# Residue Changes in a Helical Minibinder against a Pyridoxamine 5'-Phosphate Oxidase Family Protein

## The target surface and the starting design

The target was a bacterial pyridoxamine 5'-phosphate oxidase family protein. The surface covered by the binder was built from strand edges, loops and a short helical stretch, and it mixed small residues, exposed aromatic rings and several basic side chains. No binding measurement informs this account; structures and effects alike were predicted by computation.

Target sequence: MKLSNYFDKVKGFGTLSTADSKGNVNASAISKPFVVDEGTVAFVMTNNLTHRNLRSNPRAAYFFIEKSEKYDGVRLHLTKIRESRDMAAIEEIRKKRYPIFSTKYSQASKYAVYFNVDKVLPLVAAGVLKRGVTQQ

Starting binder, 66 residues: MEELKKLAKELAEIIYPDPNWSDIIDNAYELAAIAYQNGDLTEKEYKEVGQVLDFAWDEILRRKKQ

Computed backbone of the complex, before any changes:
């Protein structure tokens, strides 16, 4: 499965989970990542709790559930490798997402945060749906 | 416009006491954007949500300066 094709075509809902250095966890809604290559993704974020957690703990997990009647989706295990405040890089990522009409949100400082993709996991194990048919 | 500002004041009242209020509003912007990209909000609804959040943000900042 190519992540770039997947996220370009599939609608859904995602969260990015992070933790501080003490292990206090957070999960926030976030738009789909920009796929740099099959081993690297980027998210645009403000200086929010997600971004602040990533300063001290580079580990993250992206949970994505598809907008469908199935429980399909993906989980990504991620490690932050760098970030950028370059407006050209941020705009390249952002224009694959959506317009921003809010004055406050459009003016907020933003970061392009880049991650290695450590693992790509399915949301639901392949055999889960078959178990309901074979049970007594 | 005045209905949106009224709603924003109500929202600000609910979230103002939370020390993480800015993160709550930030997450709401992201949820609205996701809903719009998925076709669950019209463009008009998406703009209105953004306006309510902008007004709520300003209302909270105004209260913290008093």
């Amino acid at each position: 499965m190519k992540l770039s094709n997947y996220f370009d075509k599939v609608k859904g809902f995602g969260t990015l989970s992070t933790a501080d250095s003490k292990g206090n966890v957070n999960a926030s809604a976030i738009s789909k990542p920009f796929v740099v290559d099959e081993g690297t993704v980027a998210f645009v974020m403000t200086n929010n709790l997600t971004h602040r957690n990533l300063r001290s703990n580079p580990r993250a997990a992206y949970f994505f559930i598809e907008k469908s009647e199935k429980y399909d989706g993906v989980r990504l295990h991620l490690t932050k490798i760098r970030e950028s405040r370059d407006m050209a890089a941020i705009e390249e990522i952002r224009k694959k997402r959506y317009p921003i009409f809010s004055t406050k949100y459009s003016q907020a400082s933003k970061y392009a945060v880049y991650f290695n993709v450590d693992k790509v996991l399915p949301l639901v194990a392949a055999g889960v749906l078959k178990r309901g048919v074979t049970q007594q | 416009m005045e209905e949106l500002k009224k709603l924003a004041k109500e929202l600000a009242e609910i979230i103002y006491p939370d020390p993480n209020w800015s993160d709550i509003i930030d997450n709401a912007y992201e949820l609205a954007a996701i809903a719009y990209q998925n076709g669950d909000l019209t463009e008009k609804e998406y703009k209105e949500v953004g306006q309510v959040l902008d007004f709520a943000w300003d209302e909270i900042l105004r209260r913290k300066k008093q």

The binder's second and third helices faced the target. Helix 2 ran along the target's Gly12-Phe13 and Ala29-Ser31 segments, with Asp23 near Leu49 at one end and Asn38 near Lys67 at the other. Helix 3 lay over the target's Tyr98-Lys104 segment. In each round, mutations were made together on the running best, at first the starting design.

## Asp23Asn, Glu30Asp, Glu43Asp

In the starting design, Asp23 hydrogen-bonded to the target backbone at Leu49. Glu30 packed against Ala29 and hydrogen-bonded to the Ser31 backbone and to Tyr105, while Glu43 packed on Phe101. Binding of the triple variant was predicted to be far weaker than that of the running best, which stayed unchanged. Asn23 kept its hydrogen bond, but Asp30 touched only Ile30 and Asp43 made no steady contact. The shorter acid at position 30 probably could not span the same contacts.

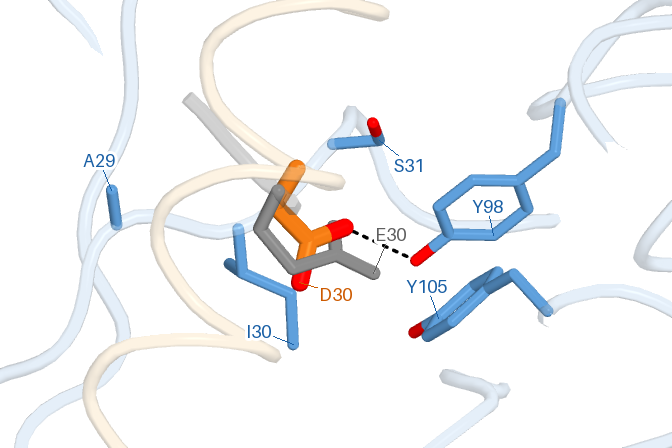
Close-up of Glu30Asp, with the old side chain in gray, the new one in orange and the target's Ala29, Ile30, Ser31, Tyr98 and Tyr105 in blue. Throughout, dashed lines are the polar contacts of just the one model drawn; the description keeps to bonds found in a majority of the models.

## Asp23Ser, Lys47Glu, Asp54Leu

Asp23 held the Leu49 backbone, and Lys47 packed on Phe101. Asp54 hydrogen-bonded to Ser102 and to the target backbone at Thr103 and Lys104. This combination appeared to compromise predicted binding severely, and it was not carried forward. The model could not place the variant reliably, so no new contacts can be described. Leu54, lacking a polar side chain, could not have replaced those hydrogen bonds, a likely contributor.

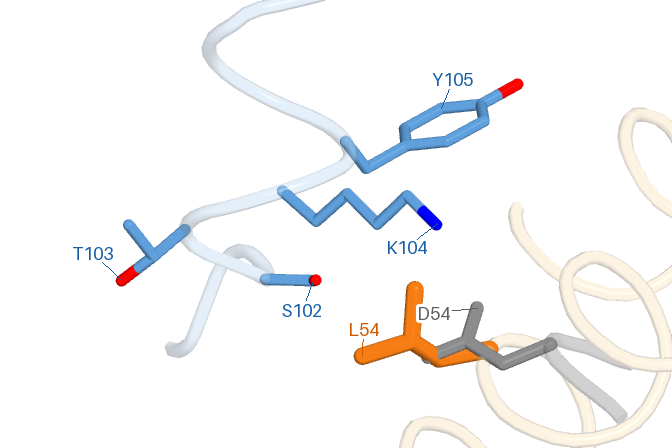
Close-up of Asp54Leu beside the target's Ser102, Thr103, Lys104 and Tyr105.

## Asn27Val, Glu30Leu, Ile34Trp

Asn27 hydrogen-bonded to the target backbone at Ala29, next to the polar contacts of Glu30. Ile34 packed among Phe13, Ala29, Ile30 and Ser31. Against the target, the three mutations made for a much worse predicted binder, so the running best stood. Its docked position was again uncertain. Val27 and Leu30 both lacked side-chain hydrogen-bonding groups, which may have cost the helix its polar hold on this strand.

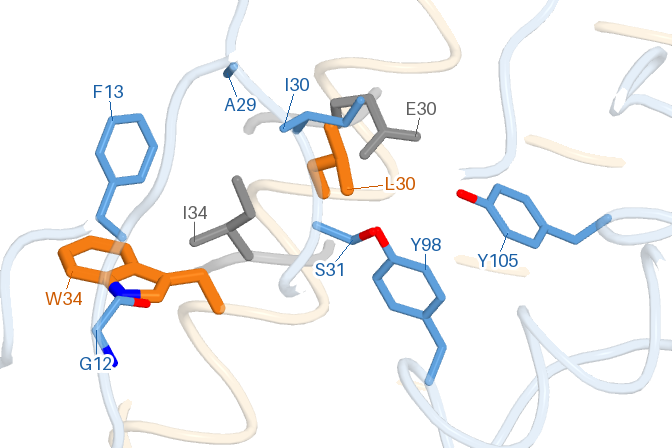
Close-up of Glu30Leu and Ile34Trp around the target's Gly12, Phe13, Ala29, Ile30, Ser31, Tyr98 and Tyr105.

## Asp23Ile, Leu31Gln, Asp58Val

Asp23 bonded to the Leu49 backbone, Leu31 packed on Phe13 and Ala29, and Asp58 formed a salt bridge with Lys104. The variant was predicted to bind far less strongly than the running best, which was kept. No dependable arrangement emerged from the model. One plausible factor is that Gln31 put a polar group where a nonpolar side chain had packed.

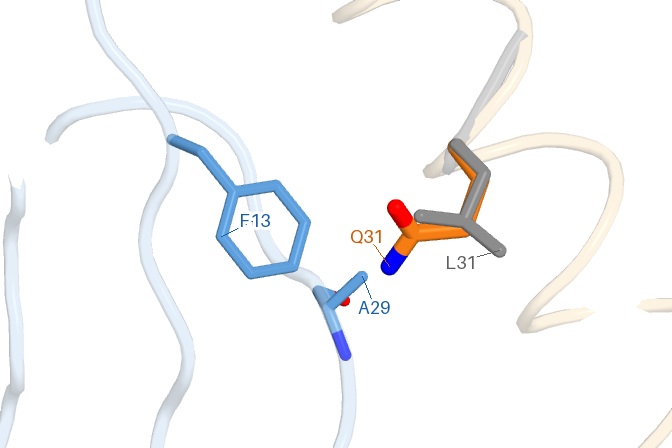
Close-up of Leu31Gln, the variant laid onto the earlier design's pose, with the target's Phe13 and Ala29.

## Tyr29Glu, Asp40Ser, Lys47Asp

Tyr29 hydrogen-bonded to Ser102 and packed on Ser102 and Tyr105. Asp40 formed a salt bridge with Lys67, and Lys47 packed on Phe101. Together these mutations appeared, by prediction, to compromise binding by a large margin; none was retained. The interface was not modelled with confidence. Glu29 replaced an aromatic ring with a charged chain, probably a poor match for the packing there.

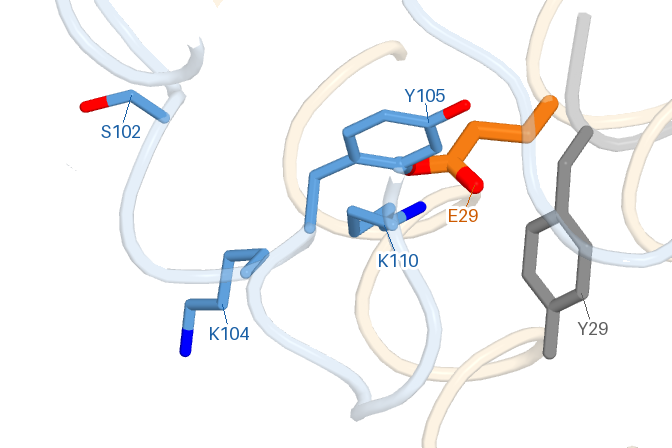
Close-up of Tyr29Glu near the target's Ser102, Lys104, Tyr105 and Lys110.

## Tyr29Ile, Glu30Ile, Asp58Glu

This round altered the Tyr29 contacts with Ser102 and Tyr105, the Glu30 contacts with Ala29, Ser31 and Tyr105, and the Asp58 salt bridge with Lys104. The result was a far worse predicted binder, and the running best remained in place. The new contacts could not be read with any certainty. Ile30 had no polar group with which to replace Glu30's hydrogen bonds, a probable part of the loss.

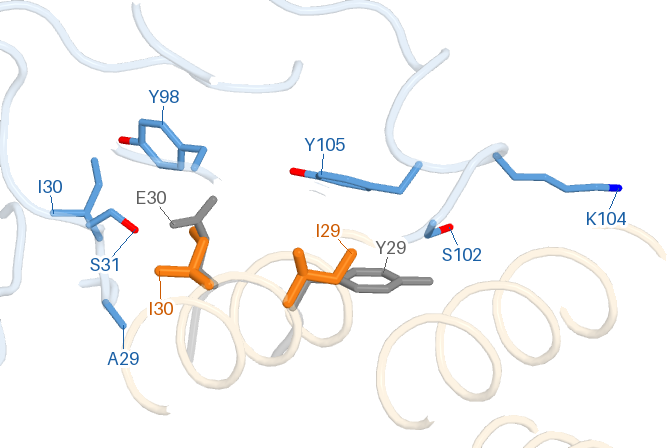
Close-up of Glu30Ile and Tyr29Ile beside the target's Ala29, Ile30, Ser31, Tyr98, Ser102, Lys104 and Tyr105.

## Asn27Phe, Ala33Val, Gln37Asp, Asp58Gln

Asn27 bonded to the Ala29 backbone, and Ala33 packed on Tyr98. Gln37 packed there too and hydrogen-bonded to the Arg97 backbone, while Asp58 paired with Lys104. The variant was predicted to bind less strongly than the running best, and it was dropped. Val33 gained packing on Ser31 and Phe101, and Asp37 formed a salt bridge with Lys32. Phe27, however, only packed on Ala29; its loss of hydrogen-bonding ability may have outweighed those gains.

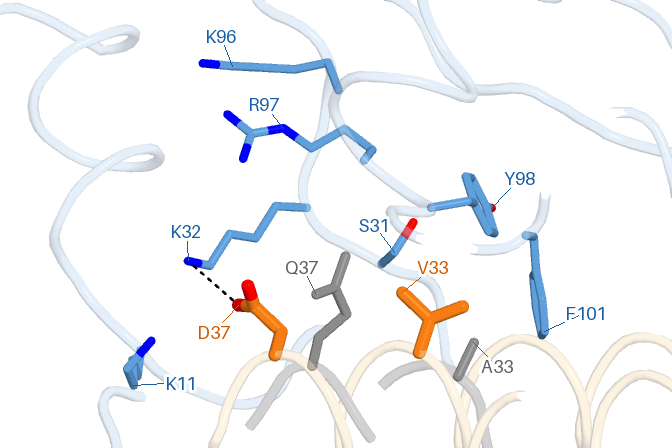
Close-up of Gln37Asp and Ala33Val with the target's Lys11, Ser31, Lys32, Lys96, Arg97, Tyr98 and Phe101.

## Asp26Gln, Gln37Met, Asp54Ser

Asp26 hydrogen-bonded to Thr46 and Asn48, Gln37 touched Arg97 and Tyr98, and Asp54 held the Ser102-Lys104 segment. The set appeared to compromise predicted binding, leaving the running best as it was. Gln26 kept only the Thr46 bond, Met37 moved to Pro99, and Ser54 made only slight contact with Lys104. Ser54, shorter and uncharged, was probably a weak substitute for the acid.

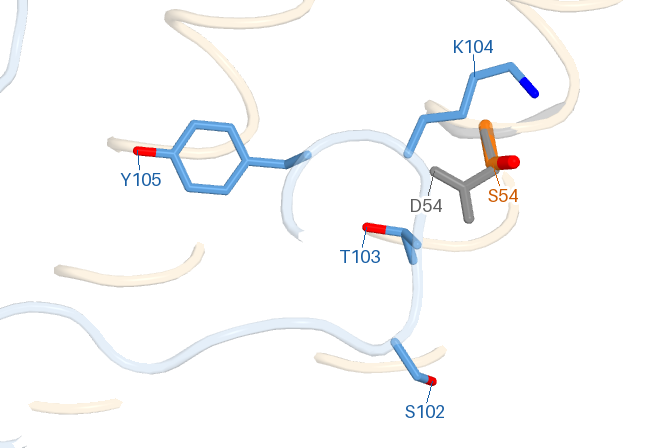
Close-up of Asp54Ser near the target's Ser102, Thr103, Lys104 and Tyr105.

## Tyr29Phe, Gln37Ala, Glu43His, Lys47Tyr

Tyr29 touched Ser102 and Tyr105, Gln37 touched Arg97 and Tyr98, and both Glu43 and Lys47 packed on Phe101. Against the target, these mutations made for an essentially unchanged predicted binder, and they were not adopted. Phe29 packed on Ile100, Ser102 and Tyr105, His43 and Tyr47 stayed on Phe101, and Ala37 had little contact. Retaining an aromatic ring at position 29 probably helped preserve the packing.

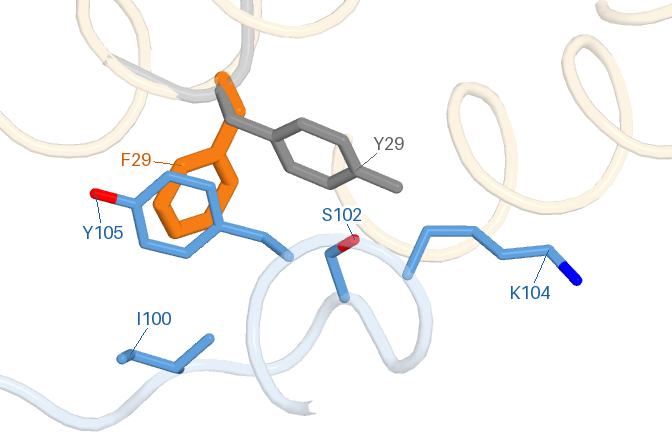
Close-up of Tyr29Phe beside the target's Ile100, Ser102, Lys104 and Tyr105.

## Glu30Gln, Ala33Met, Tyr46Phe

Glu30 contacted Ala29, Ser31 and Tyr105, and Ala33 packed on Tyr98. Tyr46 packed on Pro99 and Phe101 and hydrogen-bonded to the Pro99 backbone. This variant was predicted to bind more strongly than the running best and replaced it. Gln30 kept the earlier hydrogen bonds and added one to the Ser31 side chain. Phe46 gave up its bond but also packed on Tyr98. Met33, longer and still nonpolar, reached Tyr98, Phe101 and Tyr105, which may have contributed.

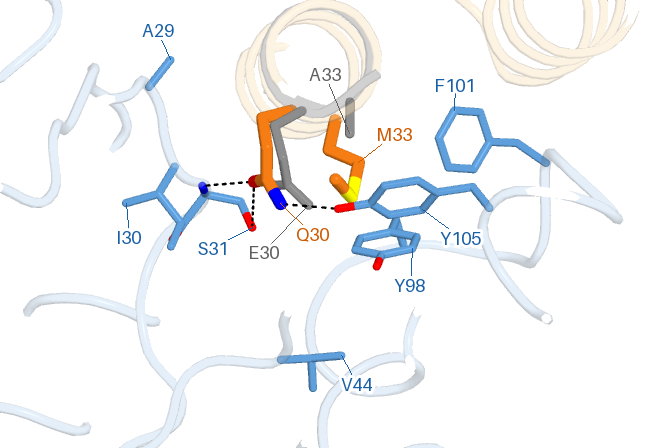
Close-up of Glu30Gln and Ala33Met with the target's Ala29, Ile30, Ser31, Val44, Tyr98, Phe101 and Tyr105.

## Tyr29Arg, Gln30Ser, Ile34Met, Glu43Met

Tyr29 now packed on Phe101, Ser102 and Tyr105. Gln30 bonded to Ser31 and Tyr105, Ile34 packed on Phe13, Ile30 and Ser31, and Glu43 lay on Pro99. The mutations appeared to compromise predicted binding, and the running best was unaltered. Arg29 kept only Phe101, Met34 largely preserved its packing, and Met43 had no steady contact. Ser30 reached only Ala29, probably because it was too short to reproduce Gln30's contacts.

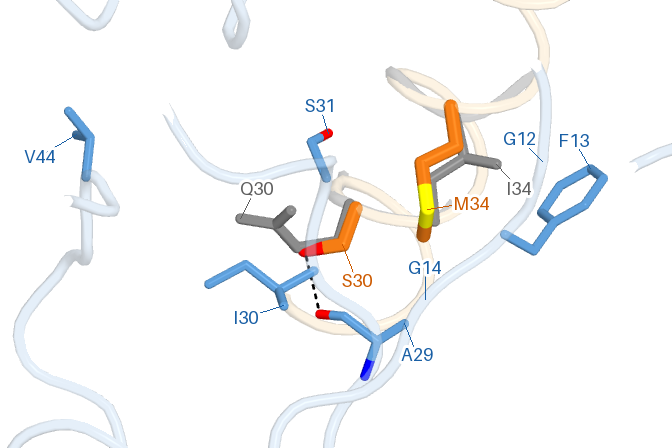
Close-up of Ile34Met and Gln30Ser around the target's Gly12, Phe13, Gly14, Ala29, Ile30, Ser31 and Val44.

## Gln30Asp, Asn38Leu, Glu43Ser

Gln30 served Ser31 and Tyr105, and Glu43 packed on Pro99. Asn38 used its side chain to bond to the Gly12 backbone and its own backbone to bond to Lys67. The triple change made for a far worse predicted binder and was discarded. The model gave no trustworthy placement. Leu38 could not have kept the side-chain hydrogen bond to Gly12, one likely cost.

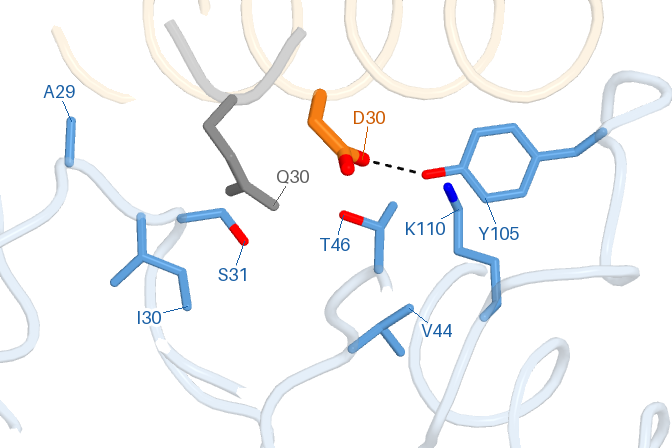
Close-up of Gln30Asp near the target's Ala29, Ile30, Ser31, Val44, Thr46, Tyr105 and Lys110.

## Asp23Leu, Tyr36Ile, Gly50Phe

Asp23 bonded to the Leu49 backbone and formed a salt bridge with Arg52. Tyr36 packed on Tyr98 and Pro99, while Gly50 only grazed Phe101 and Ser102. The variant was predicted to bind less strongly than the running best, which was retained. Leu23 packed on Asn48 and Leu49, Ile36 made weaker contact, and Phe50 packed on Ser102 and Tyr105. Losing the polar and charged contacts of Asp23 probably hurt.

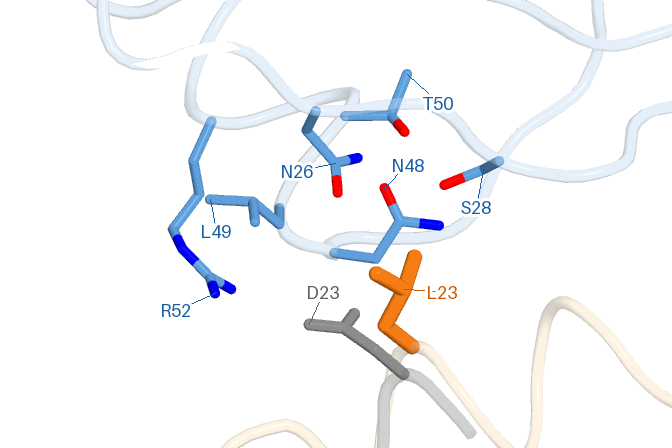
Close-up of Asp23Leu beside the target's Asn26, Ser28, Asn48, Leu49, Thr50 and Arg52.

## Ala28Gly, Leu31Ile, Gln37Glu

Ala28 had no steady target contact, Leu31 packed on Ala29, and Gln37 packed on Arg97. Together the mutations appeared to boost predicted binding, and all three were carried forward. Gly28 remained without contact and Ile31 stayed on Ala29. Glu37 formed salt bridges with Lys32 and Arg97 and hydrogen-bonded to Tyr98. Its negative charge between two basic residues is a reasonable explanation, though the mutations were not separated.

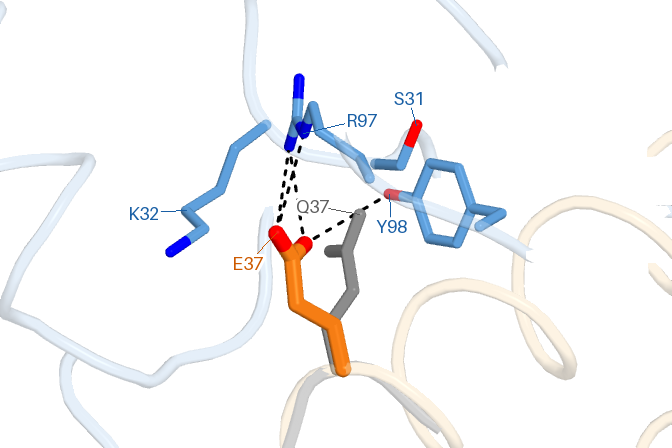
Close-up of Gln37Glu with the target's Ser31, Lys32, Arg97 and Tyr98.

## Met33Ile, Asp40Glu, Phe46Tyr

Met33 packed on Tyr98, Phe101 and Tyr105, Asp40 paired with Lys67, and Phe46 packed on Tyr98, Pro99 and Phe101. These mutations made for a predicted binder about equal to the running best, which was left unchanged. Ile33 exchanged Tyr105 for Ser31, Glu40 kept the salt bridge, and Tyr46 regained its bond to the Pro99 backbone. The replacements were chemically similar, which probably limited the effect.

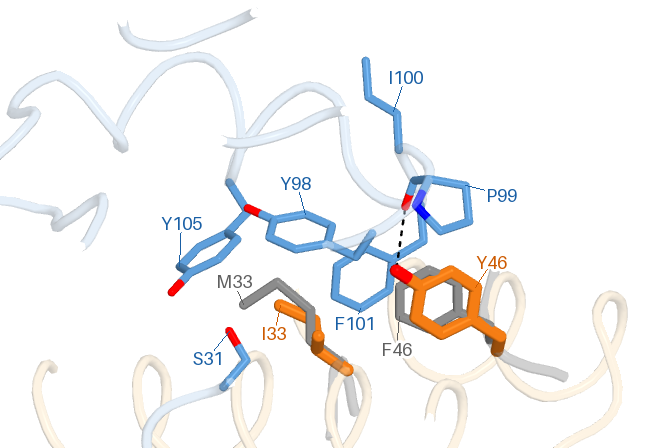
Close-up of Met33Ile and Phe46Tyr near the target's Ser31, Tyr98, Pro99, Ile100, Phe101 and Tyr105.

## Tyr29Ile, Asn38Gln, Phe46Met

Tyr29 packed on Phe101, Ser102 and Tyr105, Asn38 contacted Gly12 and Lys67, and Phe46 covered Tyr98, Pro99 and Phe101. The variant was predicted to bind far less strongly than the running best, and it was rejected. Gln38 kept its predecessor's contacts, so they do not explain the drop. Ile29 lost Ser102, and Met46 kept only Phe101; the loss of two aromatic rings may be responsible.

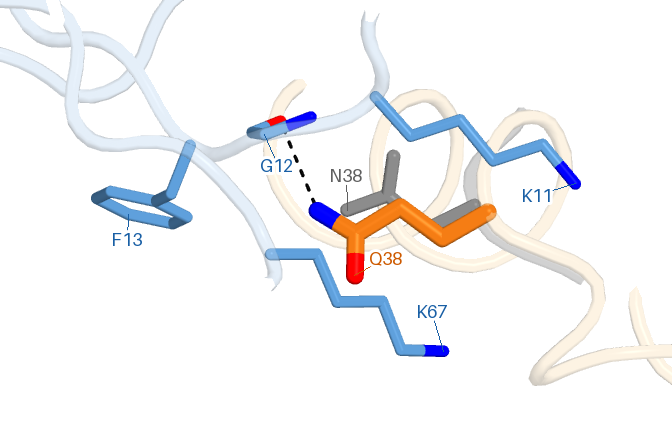
Close-up of Asn38Gln with the target's Lys11, Gly12, Phe13 and Lys67.

## Asn27Gln, Glu43Ala, Asp58Glu

Asn27 bonded to the Ala29 backbone, Glu43 packed on Pro99, and Asp58 formed a salt bridge with Lys104. The set appeared to be neutral in the prediction, and the running best was kept. Gln27 preserved the hydrogen bond and also packed on Ser28 and Ala29, consistent with its matching amide group. Ala43 had no steady contact, and Glu58 packed on Lys104 without the salt bridge.

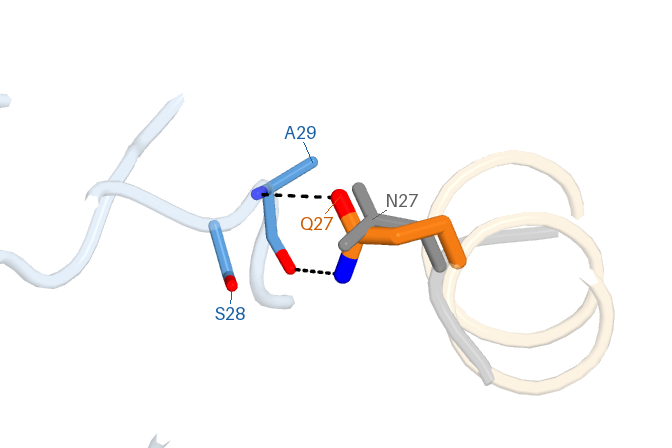
Close-up of Asn27Gln beside the target's Ser28 and Ala29.

## Tyr29Phe, Met33Asn, Lys47Glu

Tyr29 packed on Phe101, Ser102 and Tyr105, Met33 on Tyr98, Phe101 and Tyr105, and Lys47 on Phe101. The combination made for a worse predicted binder and was set aside. Phe29 kept Ser102 and Tyr105, while Glu47 lost steady contact. Asn33 hydrogen-bonded to Ser31 and the Arg97 backbone but gave up Phe101 and Tyr105, so its polarity probably suited this aromatic area poorly.

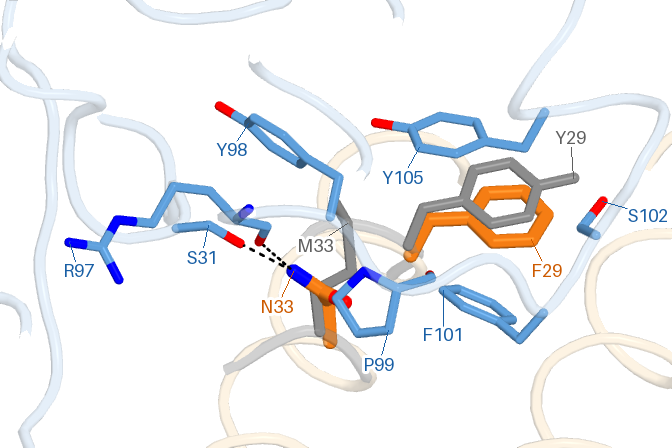
Close-up of Met33Asn and Tyr29Phe around the target's Ser31, Arg97, Tyr98, Pro99, Phe101, Ser102 and Tyr105.

## Pro17Asn, Val49Ala, Trp57Ser, Leu61Glu

Pro17, Val49 and Leu61 had no steady target contacts, while Trp57 packed on Lys104 and Ala108. This variant was predicted to bind more strongly than the running best and took its place. Asn17 and Ala49 still made no contact, and Ser57 kept only Lys104. Glu61 formed a new salt bridge with Lys104, an attraction between opposite charges that may have helped.

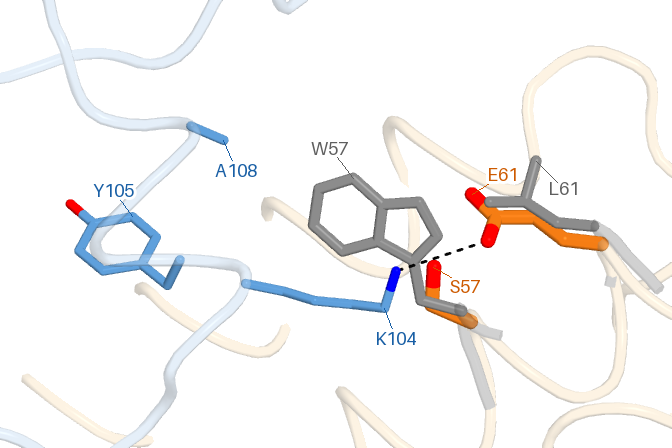
Close-up of Trp57Ser and Leu61Glu near the target's Lys104, Tyr105 and Ala108.

## The final design

The last variant was the best overall, with predicted binding far stronger than that of the starting design and a confidently modelled interface. It combined the mutations from the three rounds that had advanced the running best.

Final binder: MEELKKLAKELAEIIYNDPNWSDIIDNGYQIAMIAYENGDLTEKEFKEAGQVLDFASDEIERRKKQ

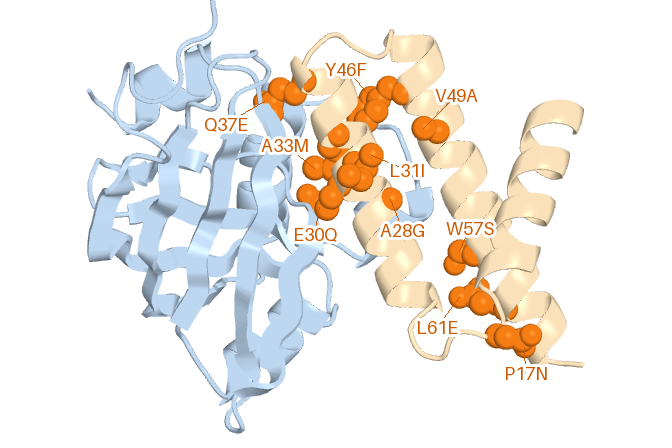
The whole final complex, with the target in pale blue, the binder in pale orange and the side chains that differ from the start shown as orange spheres.

## What this target wants from a binder

The predictions favor a polar, uncharged side chain at position 27 that can bond to the target's Ala29 backbone: Asn served, and Gln was tolerated. At position 30, Gln sat in an improved set, whereas sets with Asp, Ser, Leu or Ile all lost ground. Reach and hydrogen bonding both seem to matter there.

Around the target's Tyr98-Tyr105 segment, they favor an aromatic residue at 29, a nonpolar one such as Met at 33, and Phe or Tyr at 46. Sets with Ile, Glu or Arg at 29 fared worse; Phe was neutral in one set but part of a weaker one in another. Position 31 favored Leu or Ile over Gln.

Acidic side chains suit the basic patches: Glu37 near Lys32 and Arg97, Asp or Glu at 40 near Lys67, and Glu61 near Lys104. Asp54 also looks worth keeping, since sets with Leu or Ser there declined. Position 58 is less clear, because Glu appeared in both a neutral set and a much weaker one.

Things to avoid include an acid at 47, which appeared only in weaker sets, and replacements for Asp23 or Asn38, none of which appeared in a set that held its ground. Most mutations were tested together, so these lessons remain predicted tendencies, not isolated effects.